Mutating a minibinder against YtrE

The target, the ABC transporter ATP-binding protein YtrE from unclassified Bacillota, has this sequence: MPLIEARGLTREYSHGRMTVPALRGVDLDVEAGEFTAIAGPSGSGKTTLLNLIGCLDRPTRGRLVIDSDDVAGYKPSELAGLRREKIGFVFQTYNLVPVLTAYENVELPLVLLGGKTRGEIKDRVMSMLSEVGLAGLESRRPMDLSGGQQQRVAIARALIKQPRLVLADEPTANLDSENSQAILALMKTMNETRGATFLFSSHDPLVIGYARRLVQMRDGNIVLDERR

The starting design, an 86-residue minibinder, has this sequence: RRRFSPFDLFYLDDEDIEAFLQYFVRRGLISEEVAKALLRKLRQATEGGRKLTRKEIEDIFSRVVPDSDLAERVAELFAELARAVR

Folding the sequences together gives this model.
Amino acid sequence: MPLIEARGLTREYSHGRMTVPALRGVDLDVEAGEFTAIAGPSGSGKTTLLNLIGCLDRPTRGRLVIDSDDVAGYKPSELAGLRREKIGFVFQTYNLVPVLTAYENVELPLVLLGGKTRGEIKDRVMSMLSEVGLAGLESRRPMDLSGGQQQRVAIARALIKQPRLVLADEPTANLDSENSQAILALMKTMNETRGATFLFSSHDPLVIGYARRLVQMRDGNIVLDERR
Amino acid sequence: RRRFSPFDLFYLDDEDIEAFLQYFVRRGLISEEVAKALLRKLRQATEGGRKLTRKEIEDIFSRVVPDSDLAERVAELFAELARAVR
């Protein structure tokens, strides 16, 4: 059973009386444990596809099954519950809360999910920060961290709740080549050691080269799907 | 990046609203009484799955939190939490 099953997945936006087709009927299966790149130019539908798979938006038409849940018709509260439990996000611009420390940013998903003692949260967060290479930096705020360090915090935050799926939208686009390679290596290590499924978007051939599967998009459609 | 993205509006689930407000109480930013009033207003504003703009969030906080400087700071933190923990 695939972790993600998309069939005829369509997303259209209204702008006045015009309809803007962002996805034009996407078919895609993703197995648990994949490390898969979604490639394409700006405007190809990469981000729209990740938003739908991430339950941040609802499809206009089609079927979307995530971890055995048919979510296309879910109410906003049901999508929120699924995100809270099963989906982690990594963003190009990190999306960290600036007034919170690295520790406080990483603990948020566990605090919001509930059901854990302060000691349990602390143990998990400290261990995760060490694992992503931020031991000793737990009390730093984002402004006192490099871009690569901020992305390591974002990766830790995405993984702390042990999600089934991690979605990364252009995760290295704001990083230089050396930091990009380090972040991709970290994500691949987390995929291998924690078993989380990773889908990441990119237009950079070097980034795409890390993936075991390439899904290429153009004009709201998948135009290539190959294993490497 | 500001076209029709859902990231320009804040979808707020009742459980997330309550968790964020309790987080503020635990940090000493607002009282339990202010948190209850905010919870009521935010639930009313999001009824039926309605998304809020940042301006709408700011307006709700300014009406409930007595100190205008505090209201601005906690509204900003609330919006940032909502964006960060999708």
């Amino acid at each position: 059973m695939p972790l993600i099953e998309a069939r005829g997945l369509t997303r259209e936006y209204s702008h006045g009386r015009m309809t803007v087709p962002a996805l034009r009927g996407v078919d895609l299966d993703v197995e648990a444990g994949e490390f898969t790149a979604i490639a394409g130019p700006s405007g190809s539908g990469k981000t729209t596809l990740l938003n739908l798979i991430g339950c941040l938006d609802r499809p206009t038409r089609g079927r979307l099954v995530i971890d055995s849940d048919d979510v296309a018709g879910y109410k906003p509260s049901e999508l929120a519950g699924l995100r809270r439990e099963k989906i982690g996000f990594v963003f190009q611009t990190y999306n960290l809360v600036p007034v919170l420390t690295a520790y406080e940013n990483v603990e948020l998903p566990l605090v919001l999910l509930g059901g854990k003692t302060r000691g349990e949260i602390k143990d998990r967060v400290m261990s995760m920060l060490s694992e992503v290479g931020l031991a000793g930096l737990e009390s730093r705020r984002p402004m006192d961290l490099s871009g690569g360090q901020q992305q390591r915090v974002a990766i830790a935050r995405a993984l702390i709740k042990q999600p089934r799926l991690v979605l990364a939208d252009e995760p290295t686009a704001n990083l230089d080549s050396e930091n990009s390679q380090a972040i991709l290596a970290l994500m691949k290590t987390m995929n291998e050691t924690r078993g989380a499924t990773f889908l990441f978007s990119s237009h950079d051939p070097l980034v795409i080269g890390y993936a075991r599967r390439l899904v290429q998009m153009r004009d709201g459609n998948i135009v290539l799907d190959e294993r490497r | 990046r500001r076209r029709f993205s859902p990231f320009d509006l804040f979808y707020l689930d009742d459980e997330d609203i309550e968790a964020f407000l309790q987080y503020f109480v635990r940090r000493g930013l607002i009282s339990e009484e202010v948190a209850k009033a905010l919870l009521r207003k935010l639930r009313q504003a999001t009824e039926g799955g309605r998304k809020l703009t940042r301006k709408e969030i700011e307006d709700i906080f300014s009406r409930v939190v007595p100190d205008s400087d505090l209201a601005e700071r906690v509204a900003e933190l609330f919006a940032e939490l909502a964006r960060a923990v999708r």

The site combines hydrophobic and polar surface. Binder helices 1 and 4 meet target L108 and L112, with salt bridges to target R84 and E104 and hydrogen bonds to target N95. Binder loops reach target L56, P76 and F89.

All structures and outcomes here are computed, not measured, with each effect judged by comparing the scores of predicted interfaces. Each candidate is compared with the baseline, the best design so far. Mutations always refer to the binder.

The first candidate carries D16E and Y23F in helix 1 and is inferior by the score. The longer E16 keeps the salt bridge to target R84 and reaches target L112, while residue 23 moves from target L108 to L100. Binder A19 loses target L112 and binder R86 loses target F89, so lost packing may outweigh the gain.

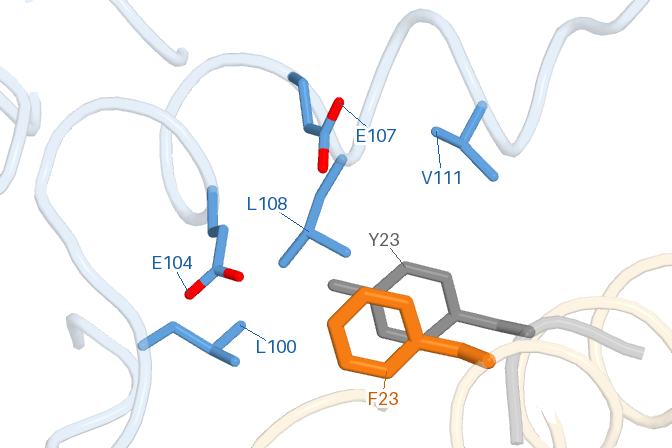
Y23F beside target L100, E104, E107, L108 and V111, with the old side chain gray, the new one orange and target residues blue. These views use one predicted model apiece and draw its polar contacts as dashes; a bond that most other predictions lack is treated as absent in the text.

The next combines F4W and R86D in loops, F20I in helix 1 and R83S in helix 4. It is far inferior by the score, and no reliable pose emerges. Binder F4 had no stable contact, but F20 lay against target L112, binder R83 hydrogen-bonded to target N95, and R86 rested on target L56 and F89. Aspartate may suit that last, hydrophobic patch poorly, though any of the mutations could be responsible.

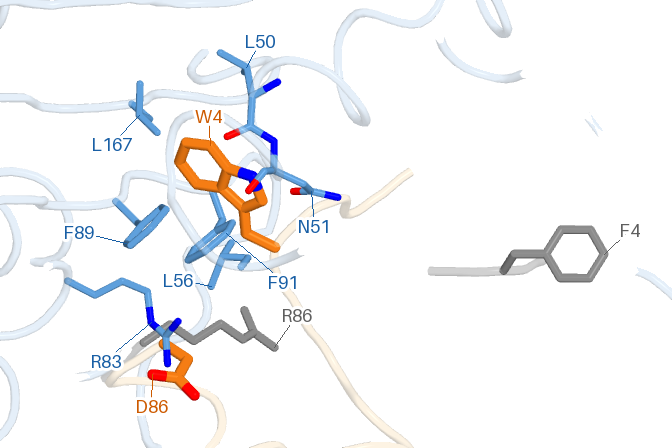
F4W and R86D, overlaid on the earlier pose, near target L56, R83, F89 and F91.

Y11F and R86E in loops, with D16E and A19V in helix 1, give an inferior score and an uncertain placement. Y11F removes the hydroxyl from a residue that hydrogen-bonded to the backbone of target S77, A19V adds bulk against target L112, and R86E puts an acid by target L56 and F89. Their effects cannot be separated.

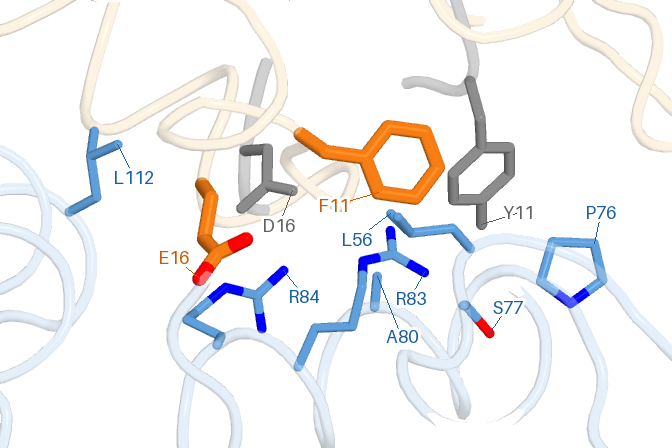
Y11F and D16E, overlaid on the earlier pose, near target P76, S77, R84 and L112.

With F4W in the N-terminal loop and E15P and Y23L in helix 1, the candidate is inferior, again without a dependable pose. Proline cannot make the salt bridge from binder E15 to target R84 and may disturb the helix, while leucine replaces the ring that lay on target L108.

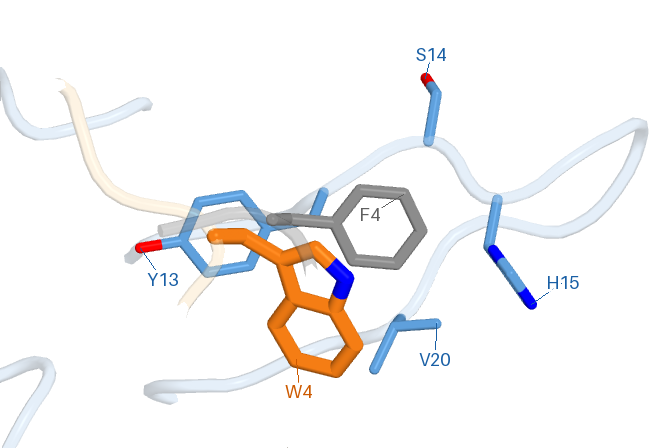
F4W with target Y13, S14, H15 and V20.

The loop mutations Y11S and V85A, together with R83Q in helix 4, prove far inferior by the score. The model cannot place the binder with confidence. Binder Y11 covered target P76 and binder V85 covered target L108, P109 and L112, so shrinking both plausibly sacrifices buried surface. The partner of target N95 changes too.

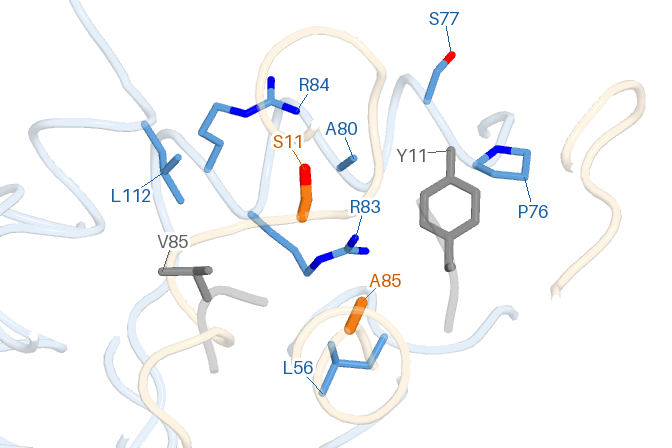
Y11S and V85A, overlaid on the earlier pose, near target P76, S77, A80 and L112.

A candidate with F4D and V85Y in loops and R83L in helix 4 scores as inferior, and its pose is unresolved. A leucine side chain cannot hydrogen-bond to target N95, and tyrosine may be too large for the place valine occupied by target P109.

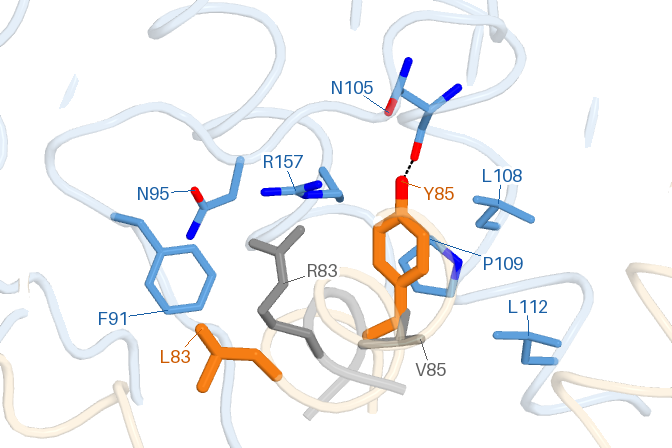
V85Y and R83L near target N95, L108, P109 and L112.

Pairing D16E in helix 1 with R86P at the C-terminus gives a far superior score. E16 keeps target R84 and adds target L112. P86 retains target L56 and F89, adds target F91 and makes a backbone hydrogen bond to target R83, although binder V85 leaves target L108. A rigid, nonpolar proline plausibly suits this aromatic patch, but neither mutation is tested alone. Both enter the baseline, in which binder F4 now lies among target L50, L56, F89, F91 and L167.

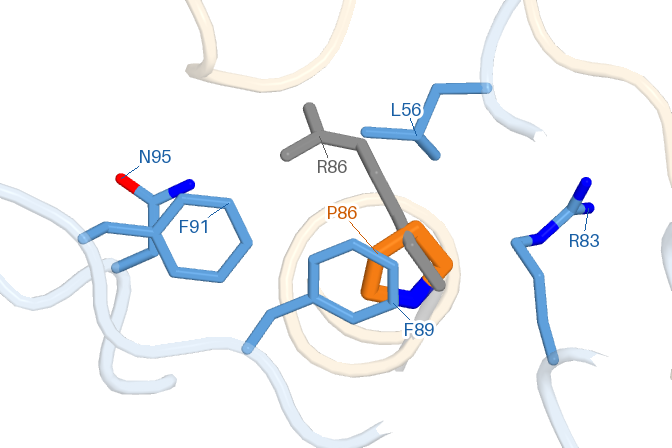
R86P beside target L56, R83, F89, F91 and N95.

R2W, F4Y and Y11S, all in loops, leave the score about level. The pose shifts, and W2, replacing an arginine that only grazed target T47, takes over much of the F4 pocket and hydrogen-bonds to target N51. Y4 keeps only target L56, S11 gives up target P76, S77 and A80, and binder E16 loses its salt bridge. One aromatic anchor appears to substitute for another, and the baseline stays.

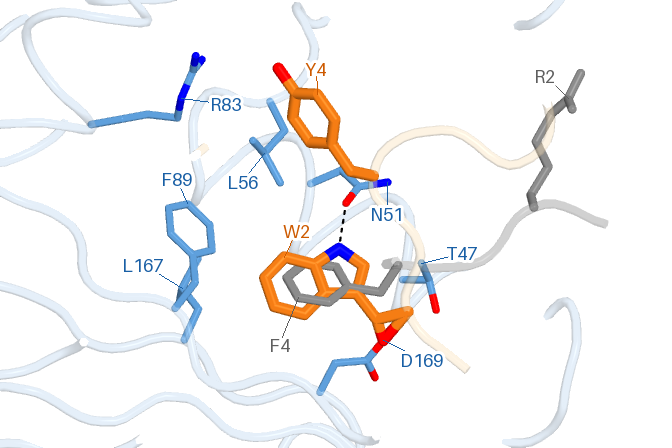
F4Y and R2W near target N51, L56, F89 and L167, with the old binder overlaid on the new pose.

The next candidate has R27K in helix 1, G49Q in a loop, R54H in helix 3 and L81I in helix 4. By the score it is superior. Where glycine only brushed target P76, Q49 lies against target K75 and P76 and hydrogen-bonds to target S77. I81 adds target V97 to its contact with L108, K27 preserves the salt bridge to target E104, and residue 54 remains off the interface. Q49 and I81 are plausible contributors, and all four mutations are carried forward.

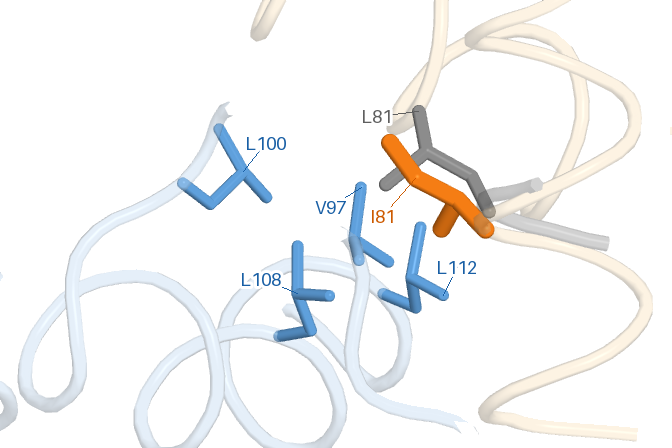
L81I among target V97, L100, L108 and L112.

F20L in helix 1, L52V in a loop and R83D in helix 4 also yield a superior score. Binder D83 adds a hydrogen bond to target N95 alongside the existing backbone one, as suits a carboxylate facing an amide. L20 largely withdraws from target L112, and residue 52 has no stable contact before or after. Elsewhere, binder R3 hydrogen-bonds to target Q92, Y23 settles against target E107, and L77 meets target L100. The credit cannot be divided, and all three mutations join the baseline.

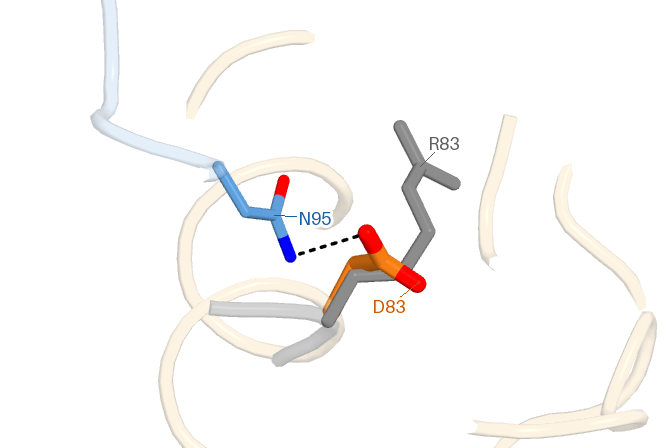
R83D beside target N95.

Combining R2K in the N-terminal loop with Y23F in helix 1 is far inferior by the score. Residue 2 has no lasting contact in either form. F23 touches more of the target but lacks the hydroxyl that hydrogen-bonded to target E107. The pose shifts, binder R3 loses target Q92, and binder F4 loses target L50 and F89, which may be the larger cost.

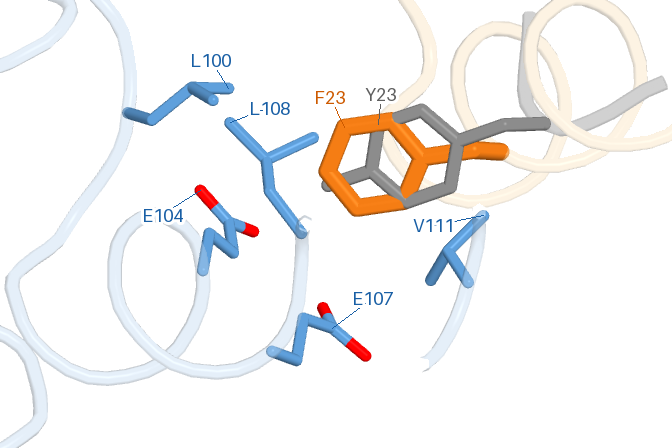
Y23F beside target L100, E104, E107, L108 and V111.

A19G and Y23F in helix 1, with E72R in helix 4, make an inferior candidate. Glycine lacks the methyl group that met target L112 and may loosen the helix. F23 trades target E107 for L100, and a new salt bridge from binder R26 to target E107 apparently does not compensate. Residue 72 stays clear of the target.

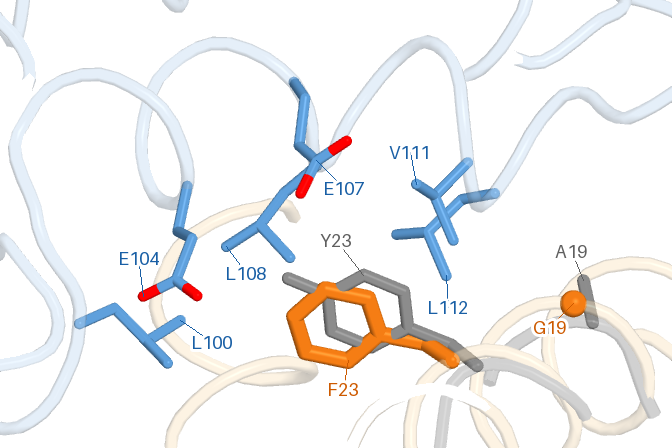
Y23F and A19G near target L100, E107, V111 and L112.

The loop mutations R3H, S5P and F7D, joined by Y23F, score about the same as the baseline and are not kept. H3 exchanges the hydrogen bond to target Q92 for a backbone one to target N51. P5 rests on target L56 and F91, whereas serine only skimmed target N51, and residue 7 makes no stable contact. The added packing may offset the loss of target E107 by F23.

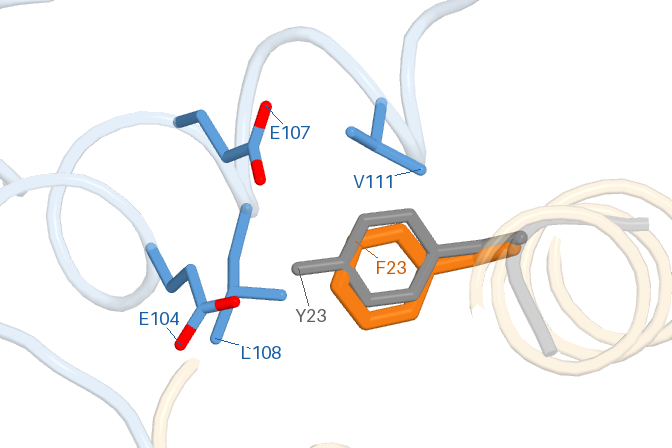
Y23F with target E104, E107, L108 and V111.

Y23F with the loop mutation R50G comes out inferior. Residue 50 has no regular target contact either way, while F23 keeps target L108 and V111 but loses E107. Binder R3 also loses target Q92, and binder Y11 slips off target S77 and A80, perhaps an indirect effect of a more flexible loop.

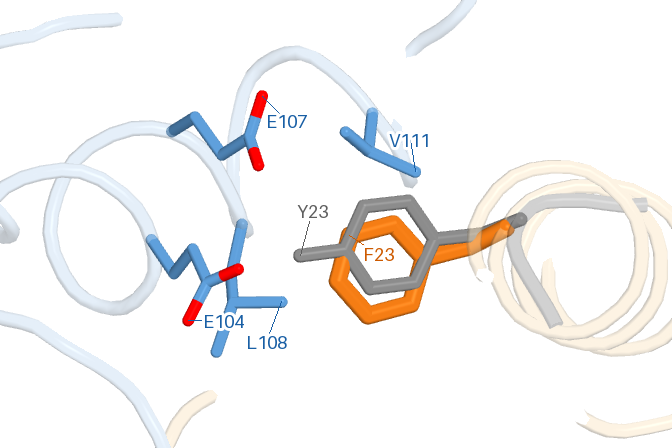
Y23F near target E104, E107, L108 and V111.

For R2K, A19G and Y23F together, the score is far inferior. K2 stays away from the target, G19 gives up target L112, and F23 loses target E107, which again pairs with binder R26. Binder R3 and L77 lose target Q92 and L100, respectively. Several modest losses may add up.

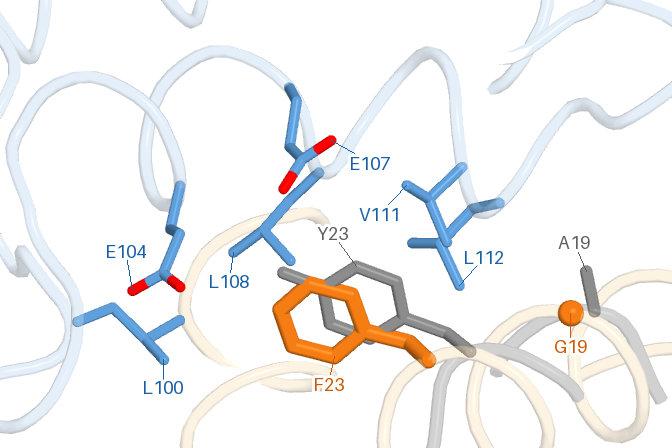
Y23F and A19G beside target L100, E107, L108 and L112.

When R2K and Y23F are accompanied by A82L in helix 4, the score is essentially unchanged, and the baseline stands. F23 again loses target E107, and neither K2 nor L82 engages the target. A82L seems to offset the large penalty seen with the other two mutations alone, but the contacts do not explain how.

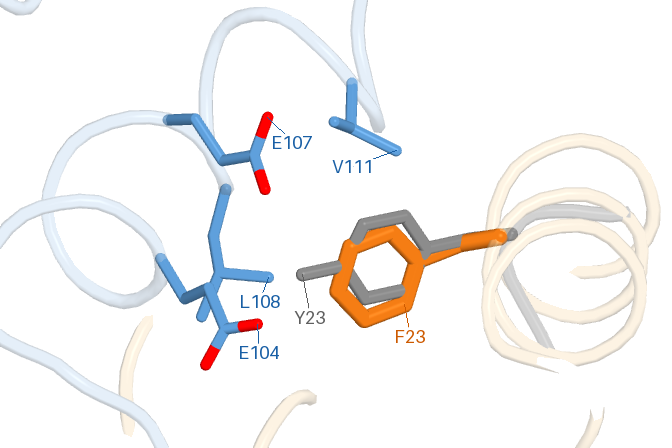
Y23F against target E104, E107, L108 and V111.

E16K and K27I in helix 1, with E80H and I81H in helix 4, produce a far inferior score and a different pose. The salt bridges to target R84 and E104 disappear, with K16 now at target V99 and I27 at target F91. Both histidines leave target V97, H80 for target E107 and H81 for target L100 and E104. Losing the matched charges and making a hydrophobic contact polar probably undermine the original arrangement.

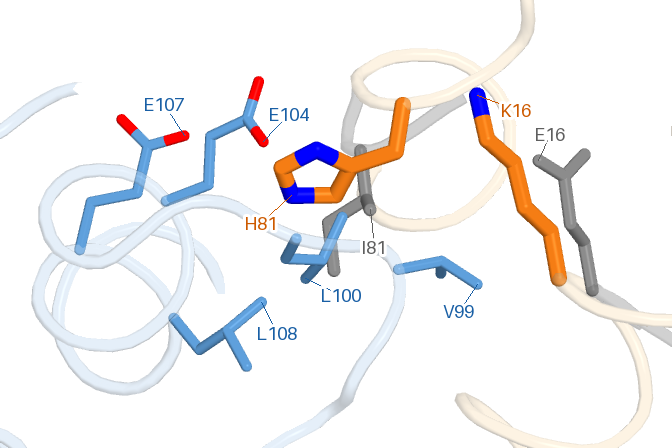
I81H and E16K near target V99, L100, E104, E107 and L108, with the old binder overlaid on the new pose.

The best design overall carries D16E, F20L, R27K, G49Q, L52V, R54H, L81I, R83D and R86P. It is far superior to the start by the score, and its interface is predicted with confidence.

Its sequence is: RRRFSPFDLFYLDDEEIEALLQYFVRKGLISEEVAKALLRKLRQATEGQRKVTHKEIEDIFSRVVPDSDLAERVAELFAEIADAVP

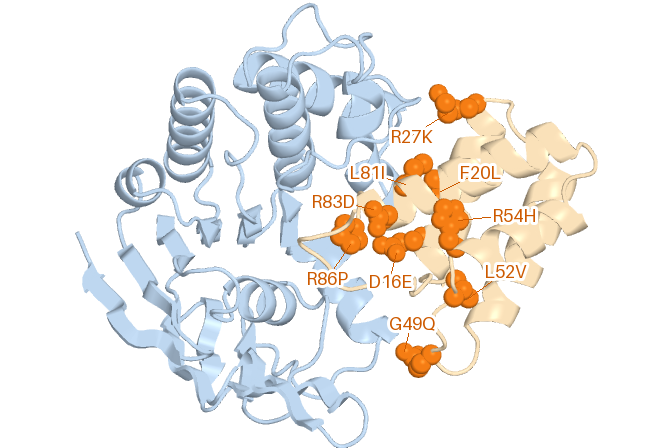
The final complex, with the target pale blue, the binder pale orange and side chains that differ from the start as orange spheres.

For this target, the predictions favor an aromatic anchor, here binder F4, in the pocket of target L50, L56, F89, F91 and L167, with P86 on the same patch. Compact nonpolar residues at binder positions 19, 81 and 85 cover target V97, L108, P109 and L112. Binder Y11 and Q49 supply a ring and an amide to the surface around target P76 and S77. Acids at binder positions 13 and 16 match target R84, a base at 27 matches target E104, and aspartate at 83 hydrogen-bonds to target N95. Tyrosine at binder position 23 both packs and hydrogen-bonds to target E107; candidates with phenylalanine there at best draw level.

The predictions disfavor candidates with an acid at binder position 86, glycine at 19, a much smaller or larger residue at 85, or broken charge pairs at 16 and 27. These mutations all came in combinations, so each preference remains an inference.